Redesigning an antibody against an HPA2-related acetyltransferase

The target is annotated as histone acetyltransferase HPA2 and related acetyltransferase.

Target sequence, possibly a single domain: MSTYYFVAASERFLTHTDRLEEVFQERLYNYSRAGKPIDFWLVKNPKFLQLDTFQLMISAIPSPTASIISTDEKFIEFLKLRLEFVVKGTFESKNSNSHAILTSIE

Starting antibody Fv, with heavy and light chains each numbered sequentially: VH: EVKLEESGAELVRPGASVTLSCAASGYDFAYYYMHWVKQPPVGGLEWIGTLKPVNGKTAYNQNFKGRATLTADKSSSTAYMELRSLTSEDSAVYYCTRIPSITEIFLVNPSDDYWGQGTSVTVSS VL: DIQMTQSPSSLSASLGGKVTITCQSSQDVAGLVGWYQHKPGKGPRLLIHYLSRSHPDIPSRFSGSGSGRDYSFSISNLEPEDTATYYCLQRFSSRATFGAGTKLELK

Predicted starting complex, target first:
């Protein structure tokens, strides 16, 4: 089981906010210098938010939803503080940490 | 499906201006940057500039700043590029394009780019 | 503006072979370099979005790598349809910049 951290908001907000592009550029710059592999992703209409445990959380988010997910809790906490109109949470997955399976609810 | 339809070929005189159009369909036009790219007959591709229709935010290649103006009409989903003070150096094919944003690069499955068919501009005396 | 120095300007290569094209940026662009293919009579096509990441429909024989200011693009198992001009594009700045291009011809 691996723990993933996330923020969620409307797809429009997460794909169109210039502040998020600035955050991604700055983080990529730091990752490039540290030789760190990418550990965050943008997911449109994420399947894990369909779980009953998240229904109240997402009820106030305009559809369609999107999420930024990461294994780095501090990055997600930073995103929660830096972005207006996002919610934060966690989920567990049995799948290995591969790009193809990160959209899985498991 | 995303489609970008550009205006037809232009024959113009030196010193004149031209306005090219790019009609978009199949996506939410206002919320994506539209880019413009020059393909000269000799030499390589040159990025001209970009505009985000929802807020009018732009950026321009310094070689075109002051001569190129990007605009958009959200109601018709059409992007425009005006080039002023044309010279023979401006004879080229001009593309409009929607290329993935920096955030879209981090989608689990990266999105495609979309290009218009190109508009030929010929500047002749 | 960020300058992208692409080399070589032209290449000639054999079918089934491998080629490598490089771009050097004037400053660190944090891996935000994409690679485009442009064939005569067609519009450009994005092959590599970021380092080795590409749309799933792009054949795996196209690959990218790099860091800091130095970036590479390779084509393995060259096919006749790979005859084209290839460009790097940096996206780190709000003002994007193409490299000058590399014309690839197959023997």
């Amino acid at each position: 089981m691996s723990t993933y951290y996330f923020v969620a908001a409307s797809e429009r907000f997460l794909t169109h906010t210039d502040r998020l592009e600035e955050v991604f550029q700055e983080r990529l710059y730091n990752y490039s210098r540290a030789g760190k592999p990418i550990d965050f992703w943008l997911v449109k209409n994420p399947k894990f938010l369909q779980l009953d445990t998240f229904q109240l959380m997402i009820s106030a988010i305009p559809s369609p939803t999107a999420s930024i997910i990461s294994t780095d809790e501090k990055f997600i906490e930073f995103l929660k503080l830096r972005l207006e109109f996002v919610v934060k949470g966690t989920f567990e997955s049995k799948n290995s940490n591969s790009h193809a399976i990160l959209t899985s609810i498991e | 499906e995303v489609k970008l339809e550009e205006s037809g070929a232009e024959l113009v005189r030196p010193g004149a201006s031209v306005t090219l159009s790019c009609a978009a369909s199949g996506y939410d036009f206002a919320y994506y940057y539209m880019h413009w790219v020059k393909q000269p007959p000799v030499g390589g591709l040159e990025w001209i500039g970009t505009l985000k229709p929802v807020n009018g935010k732009t950026a321009y290649n310094q070689n075109f700043k002051g001569r190129a103006t990007l605009t958009a009409d959200k109601s018709s989903s059409t992007a425009y590029m005006e080039l002023r003070s044309l010279t023979s150096e401006d004879s080229a094919v001009y593309y409009c394009t929607r290329i993935p944003s920096i955030t879209e690069i981090f989608l689990v499955n990266p999105s495609d780019d979309y290009w218009g068919q190109g508009t030929s501009v010929t500047v002749s005396s | 503006d960020i300058q992208m120095t692409q080399s070589p300007s032209s290449l000639s290569a054999s079918l089934g072979g491998k080629v490598t094209i490089t771009c050097q940026s004037s400053q660190d662009v944090a891996g935000l370099v994409g690679w485009y293919q442009h064939k005569p009579g067609k519009g450009p096509r994005l092959l590599i979005h970021y380092l080795s990441r590409s749309h799933p429909d792009i054949p795996s024989r196209f690959s990218g790598s790099g860091s800091g200011r130095d970036y590479s693009f390779s084509i393995s198992n060259l096919e006749p349809e790979d005859t084209a001009t290839y460009y790097c594009l940096q996206r780190f700045s709000s003002r994007a910049t193409f490299g000058a291009g590399t014309k690839l011809e197959l023997k």

All structures and binding effects described here come from computational prediction, not measurement.

Round 1. Heavy Leu107 rests against target Leu42 and Lys44, while heavy Val108 hydrogen-bonds to that leucine, backbone to backbone. Is heavy Leu107→Ile + Val108→Ile predicted to bind better, worse or the same? Result: About the same, so the starting antibody remains the working design. Those contacts survive, and Ile108 also reaches target Leu102 and Ile105, to no evident benefit.

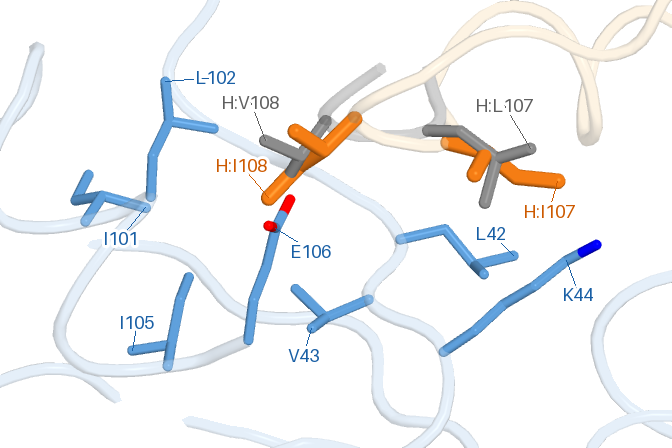
Heavy Leu107→Ile + Val108→Ile near target Leu42, Lys44 and Leu102, with old side chains gray, new ones orange and target residues blue. These views use one predicted model apiece and draw its polar contacts as dashes; the text goes by what most predictions agree on, which may be fewer bonds.

Round 2. Light Asp28 and Ala30 lie against target Tyr29, the alanine also meeting target Leu28. How does light Asp28→Trp + Ala30→Trp affect binding? Result: Very unfavourably; predicted binding suffers badly. Trp30 adds target Ser32, but Trp28 only grazes it, and other contacts with target His16 and Tyr29 disappear. Two bulky rings may unsettle the fit.

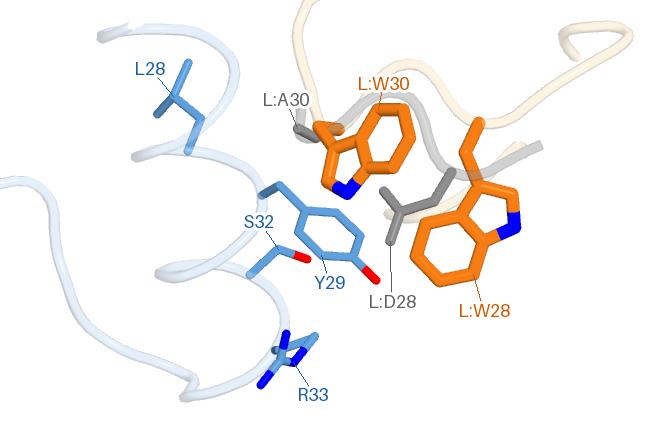
Light Asp28→Trp + Ala30→Trp beside target Leu28, Tyr29 and Ser32.

Round 3. Heavy Thr103 touches target Leu20, Glu21 and Phe24; light Phe92 meets target Gln25 and Tyr29. Does heavy Thr103→Leu + light Phe92→Tyr push affinity up or down? Result: Up, by prediction, and this becomes the working design. Leu103 adds target Thr15, while Tyr92 keeps the old contacts. Leucine plausibly suits this largely nonpolar patch, though neither substitution is tested alone.

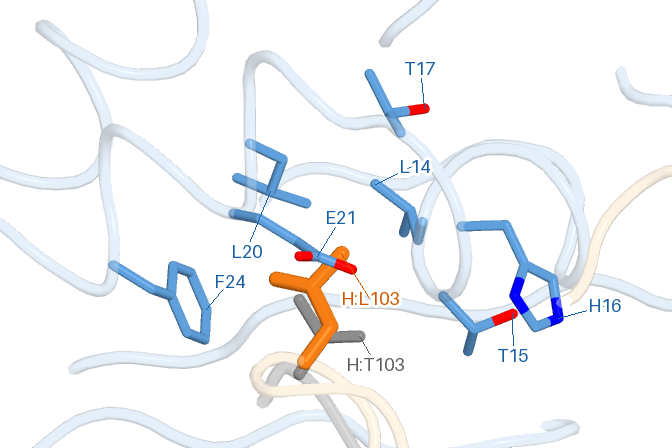
Heavy Thr103→Leu among target Thr15, Leu20, Glu21 and Phe24.

Round 4. Heavy Ser101 hydrogen-bonds to the backbone of target Thr15; light Ser93 has no stable partner. Does heavy Ser101→Phe + light Ser93→Asn retain, exceed or fall short of the working design's binding? Result: It is predicted to fall short. Phe101 merely brushes the target, and Asn93 bonds to target Gln25 in place of light Tyr92. Losing the heavy serine's hydroxyl is a likely cost.

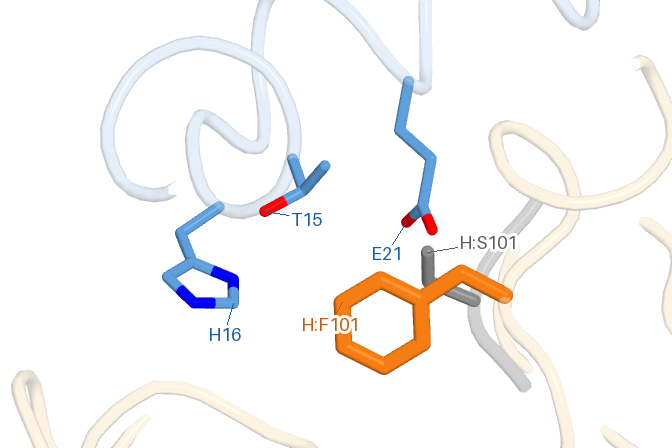
Heavy Ser101→Phe near target Thr15, His16 and Glu21.

Round 5. In CDR-H3, heavy Ile102 touches target Gln25, while heavy Leu107 and Val108 follow the target strand from Leu42 to Lys44. Is binding diminished by heavy Ile102→Gln + Leu107→Gln + Val108→Leu? Result: Yes, predicted binding drops sharply. Both glutamines keep the old contacts, but Leu108 loses the backbone bond to target Leu42, suggesting that strand pairing matters.

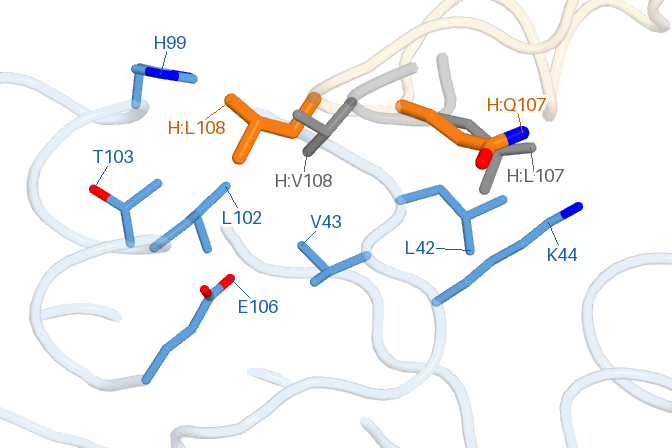
Heavy Leu107→Gln + Val108→Leu beside target Leu42, Lys44 and Leu102.

Round 6. Heavy Lys52 bonds to target His16 and Asp18, heavy Val108 pairs with target Leu42, and light Tyr92 meets target Gln25 and Tyr29. Is heavy Lys52→Ser + heavy Val108→Asn + light Tyr92→Leu better, worse or the same? Result: Far worse in predicted binding. Ser52 loses contact and Leu92 keeps only Tyr29. Asn108 bonds to target Glu106, but neither it nor heavy Phe106 pairs with Leu42. The broken pairing and the lost Asp18 salt bridge probably both hurt.

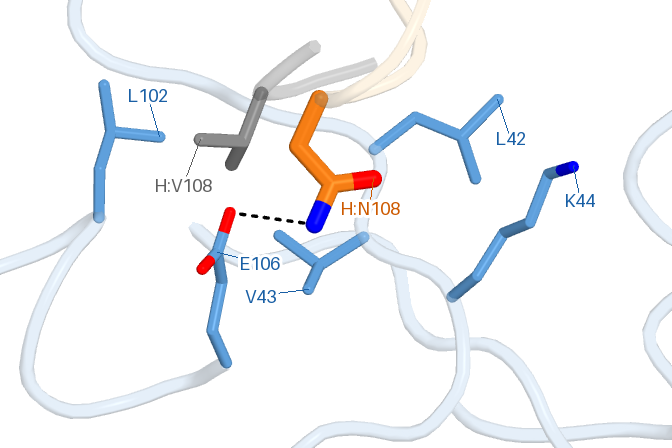
Heavy Val108→Asn near target Leu42, Val43 and Glu106.

Round 7. Heavy Tyr31 touches target Arg12 and His16, heavy Leu107 target Leu42 and Lys44, and light Ala30 target Tyr29. What is the effect of heavy Tyr31→Phe + heavy Leu107→Asp + light Ala30→Gly? Result: Neutral; modelled binding is essentially unaltered. Heavy Asp107 and Glu104 form salt bridges with Lys44, perhaps offsetting a lost hydrogen bond to His16 and the glycine's looser contact.

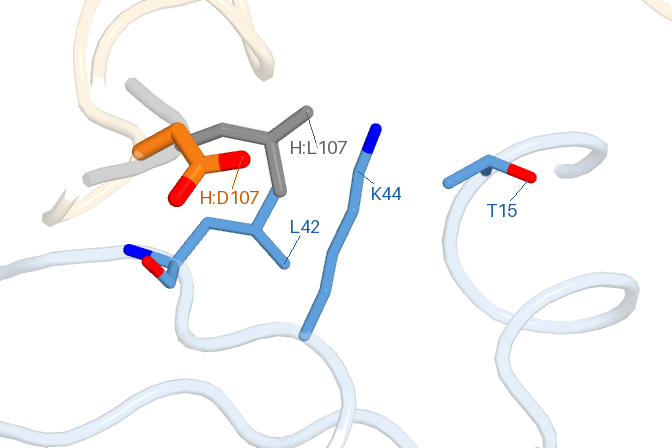
Heavy Leu107→Asp with target Thr15, Leu42 and Lys44.

Round 8. Heavy Tyr33 grazes target Asp18, heavy Ser101 bonds to target Thr15, and heavy Phe106 nestles among target Phe24, Leu28, Ile38 and Phe40. Does heavy Tyr33→Pro + Ser101→Ala + Phe106→Val move affinity up or down? Result: Down, by prediction. Pro33 makes no lasting contact, Ala101 loses the hydrogen bond, and Val106 cannot reach Ile38. Any of these could contribute.

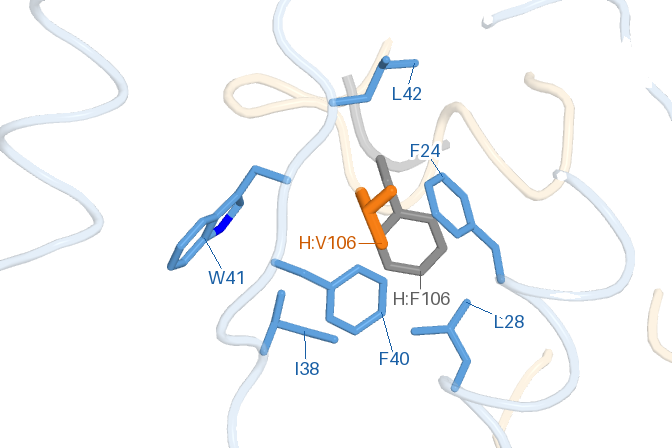
Heavy Phe106→Val among target Phe24, Leu28, Ile38 and Phe40.

Round 9. Heavy Asn55 bonds to target Asp18, light Tyr92 meets target Gln25 and Tyr29, and light Ser93 is unengaged. Does heavy Asn55→Gly + light Tyr92→His + light Ser93→Gln retain, exceed or fall short of the working design's binding? Result: It roughly retains it in the model. Gly55 and His92 largely let go, while Gln93 takes over a backbone hydrogen bond with Gln25. The lost contacts seem dispensable here.

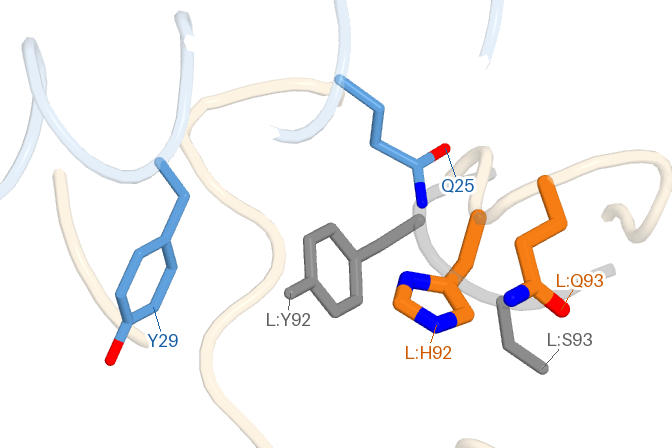
Light Tyr92→His + Ser93→Gln beside target Gln25 and Tyr29.

Round 10. Heavy Asp28 forms a salt bridge with target Arg12, heavy Tyr33 skims target Asp18, and heavy Leu107 touches target Leu42 and Lys44. Does heavy Asp28→Trp + Tyr33→Asn + Leu107→Phe diminish binding? Result: Yes, predicted binding is diminished. Phe107 adds target Thr15 and Val43, but Trp28 only leans on Arg12 and Asn33 disengages. Extra packing apparently fails to repay the lost polar contacts.

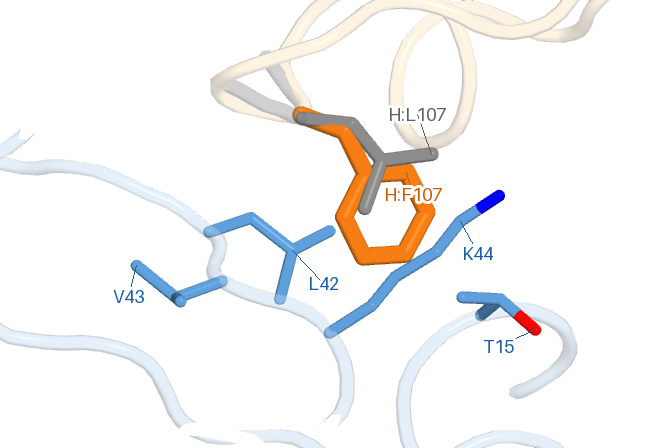
Heavy Leu107→Phe near target Thr15, Leu42, Val43 and Lys44.

Round 11. Heavy Leu103 and Phe106 cover neighbouring nonpolar patches that share target Phe24. Is heavy Leu103→Thr + Phe106→Leu better, worse or the same? Result: About the same in predicted binding. Thr103 hydrogen-bonds to target Glu21, possibly compensating for reduced packing. Leu106 still holds target Phe24 and Phe40 and the backbone of target Leu42.

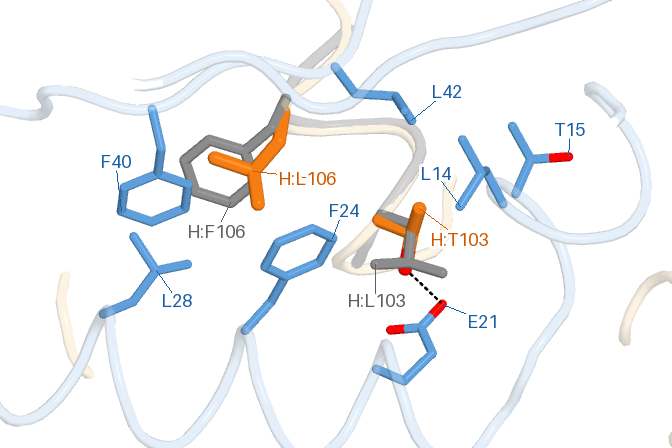
Heavy Leu103→Thr + Phe106→Leu among target Glu21, Phe24, Phe40 and Leu42.

Round 12. Heavy Phe106 occupies the hydrophobic patch that includes target Leu28, which light Leu32 touches and light Tyr50 grazes. How does heavy Phe106→Lys + light Leu32→Phe + light Tyr50→Trp affect binding? Result: Unfavourably; computed binding suffers. Phe32 keeps its contact, but the antibody shifts, Trp50 disengages, Lys106 leaves the patch and the pairing with target Leu42 breaks. The cost of burying a charge is a plausible cause.

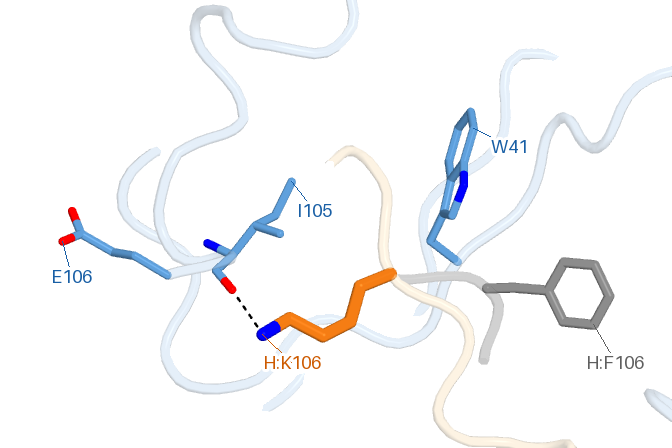
Heavy Phe106→Lys near target Trp41, Ile105 and Glu106, with the old binder overlaid on the new pose.

Round 13. Light Val29, Gly31 and Ser93 have no consistent contact with the target. Does light Val29→Thr + Gly31→Asn + Ser93→Arg push affinity up or down? Result: Up, by prediction, and all three join the working design. Thr29 stays unengaged, Asn31 brushes target Ser32, and Arg93 makes a backbone hydrogen bond with target Gln25. Earlier variants made that bond without improving, so new bonds elsewhere may matter more: light Asp28 to target Tyr29 and Arg33, and heavy Tyr33 to target Asp18.

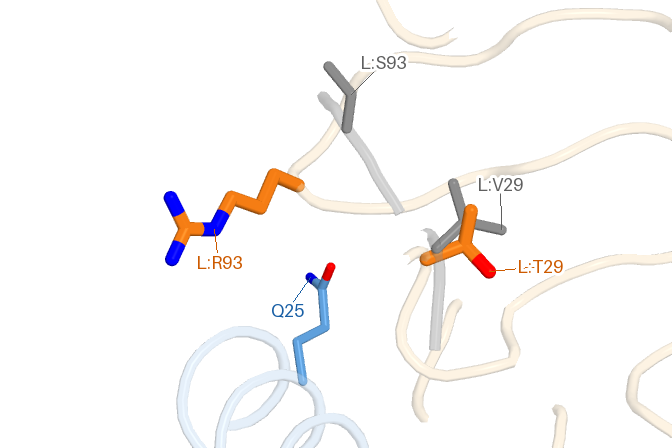
Light Val29→Thr + Ser93→Arg with target Gln25.

Round 14. Heavy Lys57 forms a salt bridge with target Glu22, and heavy Ser101 bonds to target Thr15. Does heavy Lys57→Arg + Ser101→Thr retain, exceed or fall short of the working design's binding? Result: It is expected to retain it. Arg57 bridges both target Asp18 and Glu22, and Thr101 keeps the hydrogen bond. Preserving the charge and the hydroxyl seems sufficient.

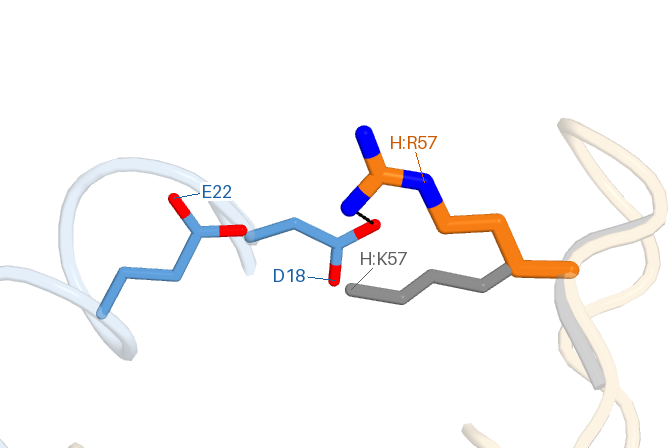
Heavy Lys57→Arg beside target Asp18 and Glu22.

Round 15. Heavy Tyr31 touches target Arg12, heavy Tyr33 bonds to target Asp18, and heavy Leu103 sits by target Leu20 and Phe24. Is binding diminished by heavy Tyr31→Phe + Tyr33→Arg + Leu103→Tyr? Result: Yes, according to the prediction. Phe31 meets target His16 and Tyr103 reaches target Leu42, but Arg33 loses Asp18, and heavy Tyr32 and Lys52 release His16. These lost hydrogen bonds may outweigh the gains.

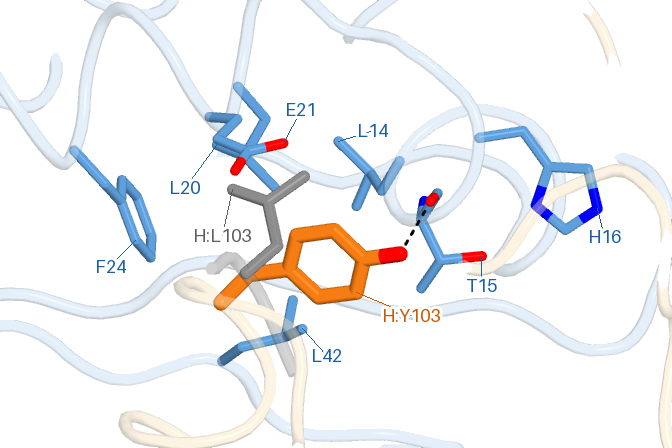
Heavy Leu103→Tyr among target Thr15, Leu20, Phe24 and Leu42.

Round 16. Heavy Leu107 lies against target Leu42 and Lys44; heavy Pro100 and light Ser52 have no stable target partners. Is heavy Pro100→Leu + heavy Leu107→Asp + light Ser52→Gly better, worse or the same? Result: Better in predicted binding, and it becomes the working design. Asp107 keeps only Leu42, and the other two remain unengaged. Heavy Tyr32 and Lys52 switch their hydrogen bonds from target His16 to target Glu11 and Thr15, respectively. Removing proline might let CDR-H3 resettle, but the contacts offer no clear explanation.

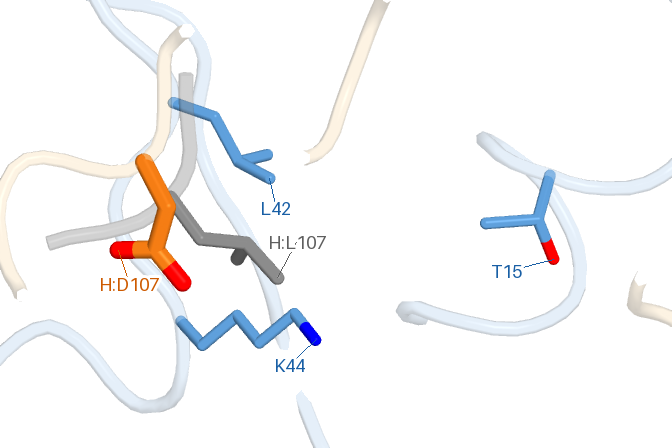
Heavy Leu107→Asp near target Thr15, Leu42 and Lys44.

Round 17. Heavy Tyr33 and Ser101 now bond to target Asp18 and Glu21, respectively, and light Leu32 touches target Gln25 and Leu28. What is the effect of heavy Tyr33→His + heavy Ser101→Val + light Leu32→Tyr? Result: Unfavourable; modelled binding suffers. His33 and Val101 lose contact, and light Tyr32 keeps only Leu28. The two missing heavy-chain hydroxyls are likely contributors.

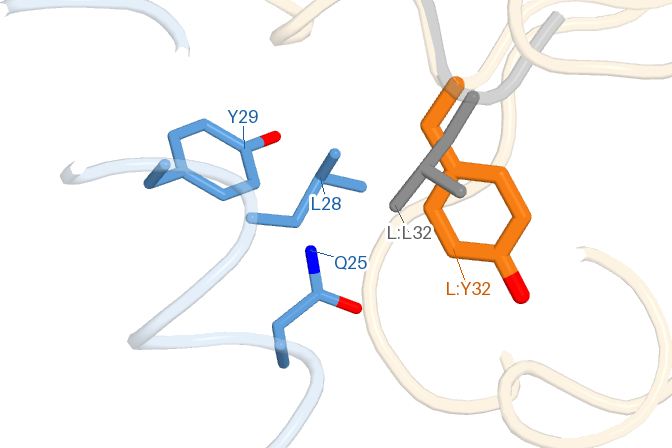
Light Leu32→Tyr beside target Gln25, Leu28 and Tyr29.

Round 18. Heavy Asp28 bridges to target Arg12, heavy Ile102 touches target Glu21, and heavy Val108 pairs with target Leu42. Does heavy Asp28→Asn + Ile102→Leu + Val108→Tyr move affinity up or down? Result: Neither direction, the prediction suggests. The salt bridge goes, heavy Leu102 adds target Phe24 and Gln25, and Tyr108 preserves the pairing while reaching target His99. Gains and losses may cancel.

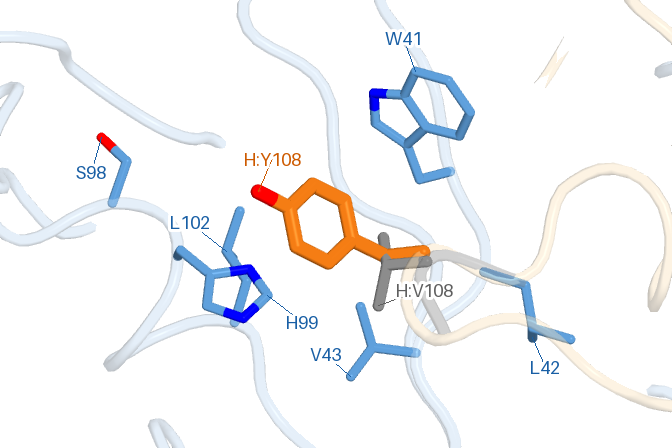
Heavy Val108→Tyr among target Trp41, Leu42, His99 and Leu102.

The best design comes from round 16. It carries only the substitutions from rounds 3, 13 and 16, and is predicted to bind far better than the starting antibody.

Final sequence: VH: EVKLEESGAELVRPGASVTLSCAASGYDFAYYYMHWVKQPPVGGLEWIGTLKPVNGKTAYNQNFKGRATLTADKSSSTAYMELRSLTSEDSAVYYCTRILSILEIFDVNPSDDYWGQGTSVTVSS VL: DIQMTQSPSSLSASLGGKVTITCQSSQDTANLVGWYQHKPGKGPRLLIHYLGRSHPDIPSRFSGSGSGRDYSFSISNLEPEDTATYYCLQRYRSRATFGAGTKLELK

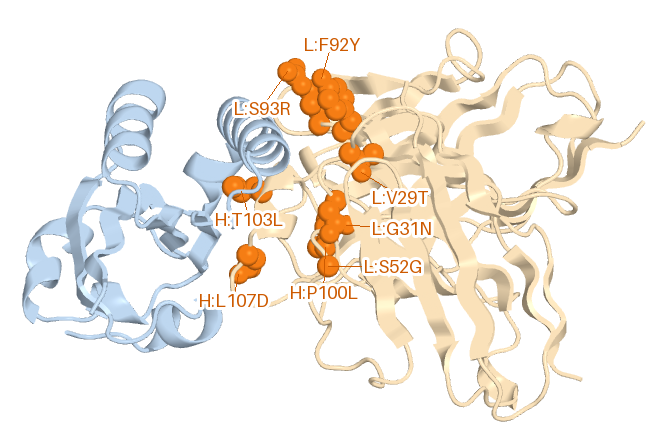
The final complex, with the target pale blue, the binder pale orange and side chains that differ from the start as orange spheres.

What does this target want? The predictions favour a CDR-H3 whose backbone pairs with target Leu42 through heavy positions 106 and 108; every variant that breaks this pairing fares worse. They favour a large hydrophobic side chain at heavy 106, against target Phe24 and Phe40, with leucine a good fit at heavy 103. Heavy 107 is more forgiving, accepting leucine, isoleucine or aspartate.

Around this core, the predictions favour a small hydroxyl side chain at heavy 101, tyrosine at heavy 33, and positive charges facing the target's acids. In the final model, heavy Lys52 and Lys57 meet target Asp18, and light Arg93 meets target Glu22 and Glu26. The predictions discourage lysine at heavy 106, paired tryptophans at light 28 and 30, and trading these polar anchors for bulk. Because substitutions always come in groups, each single-position preference remains an inference.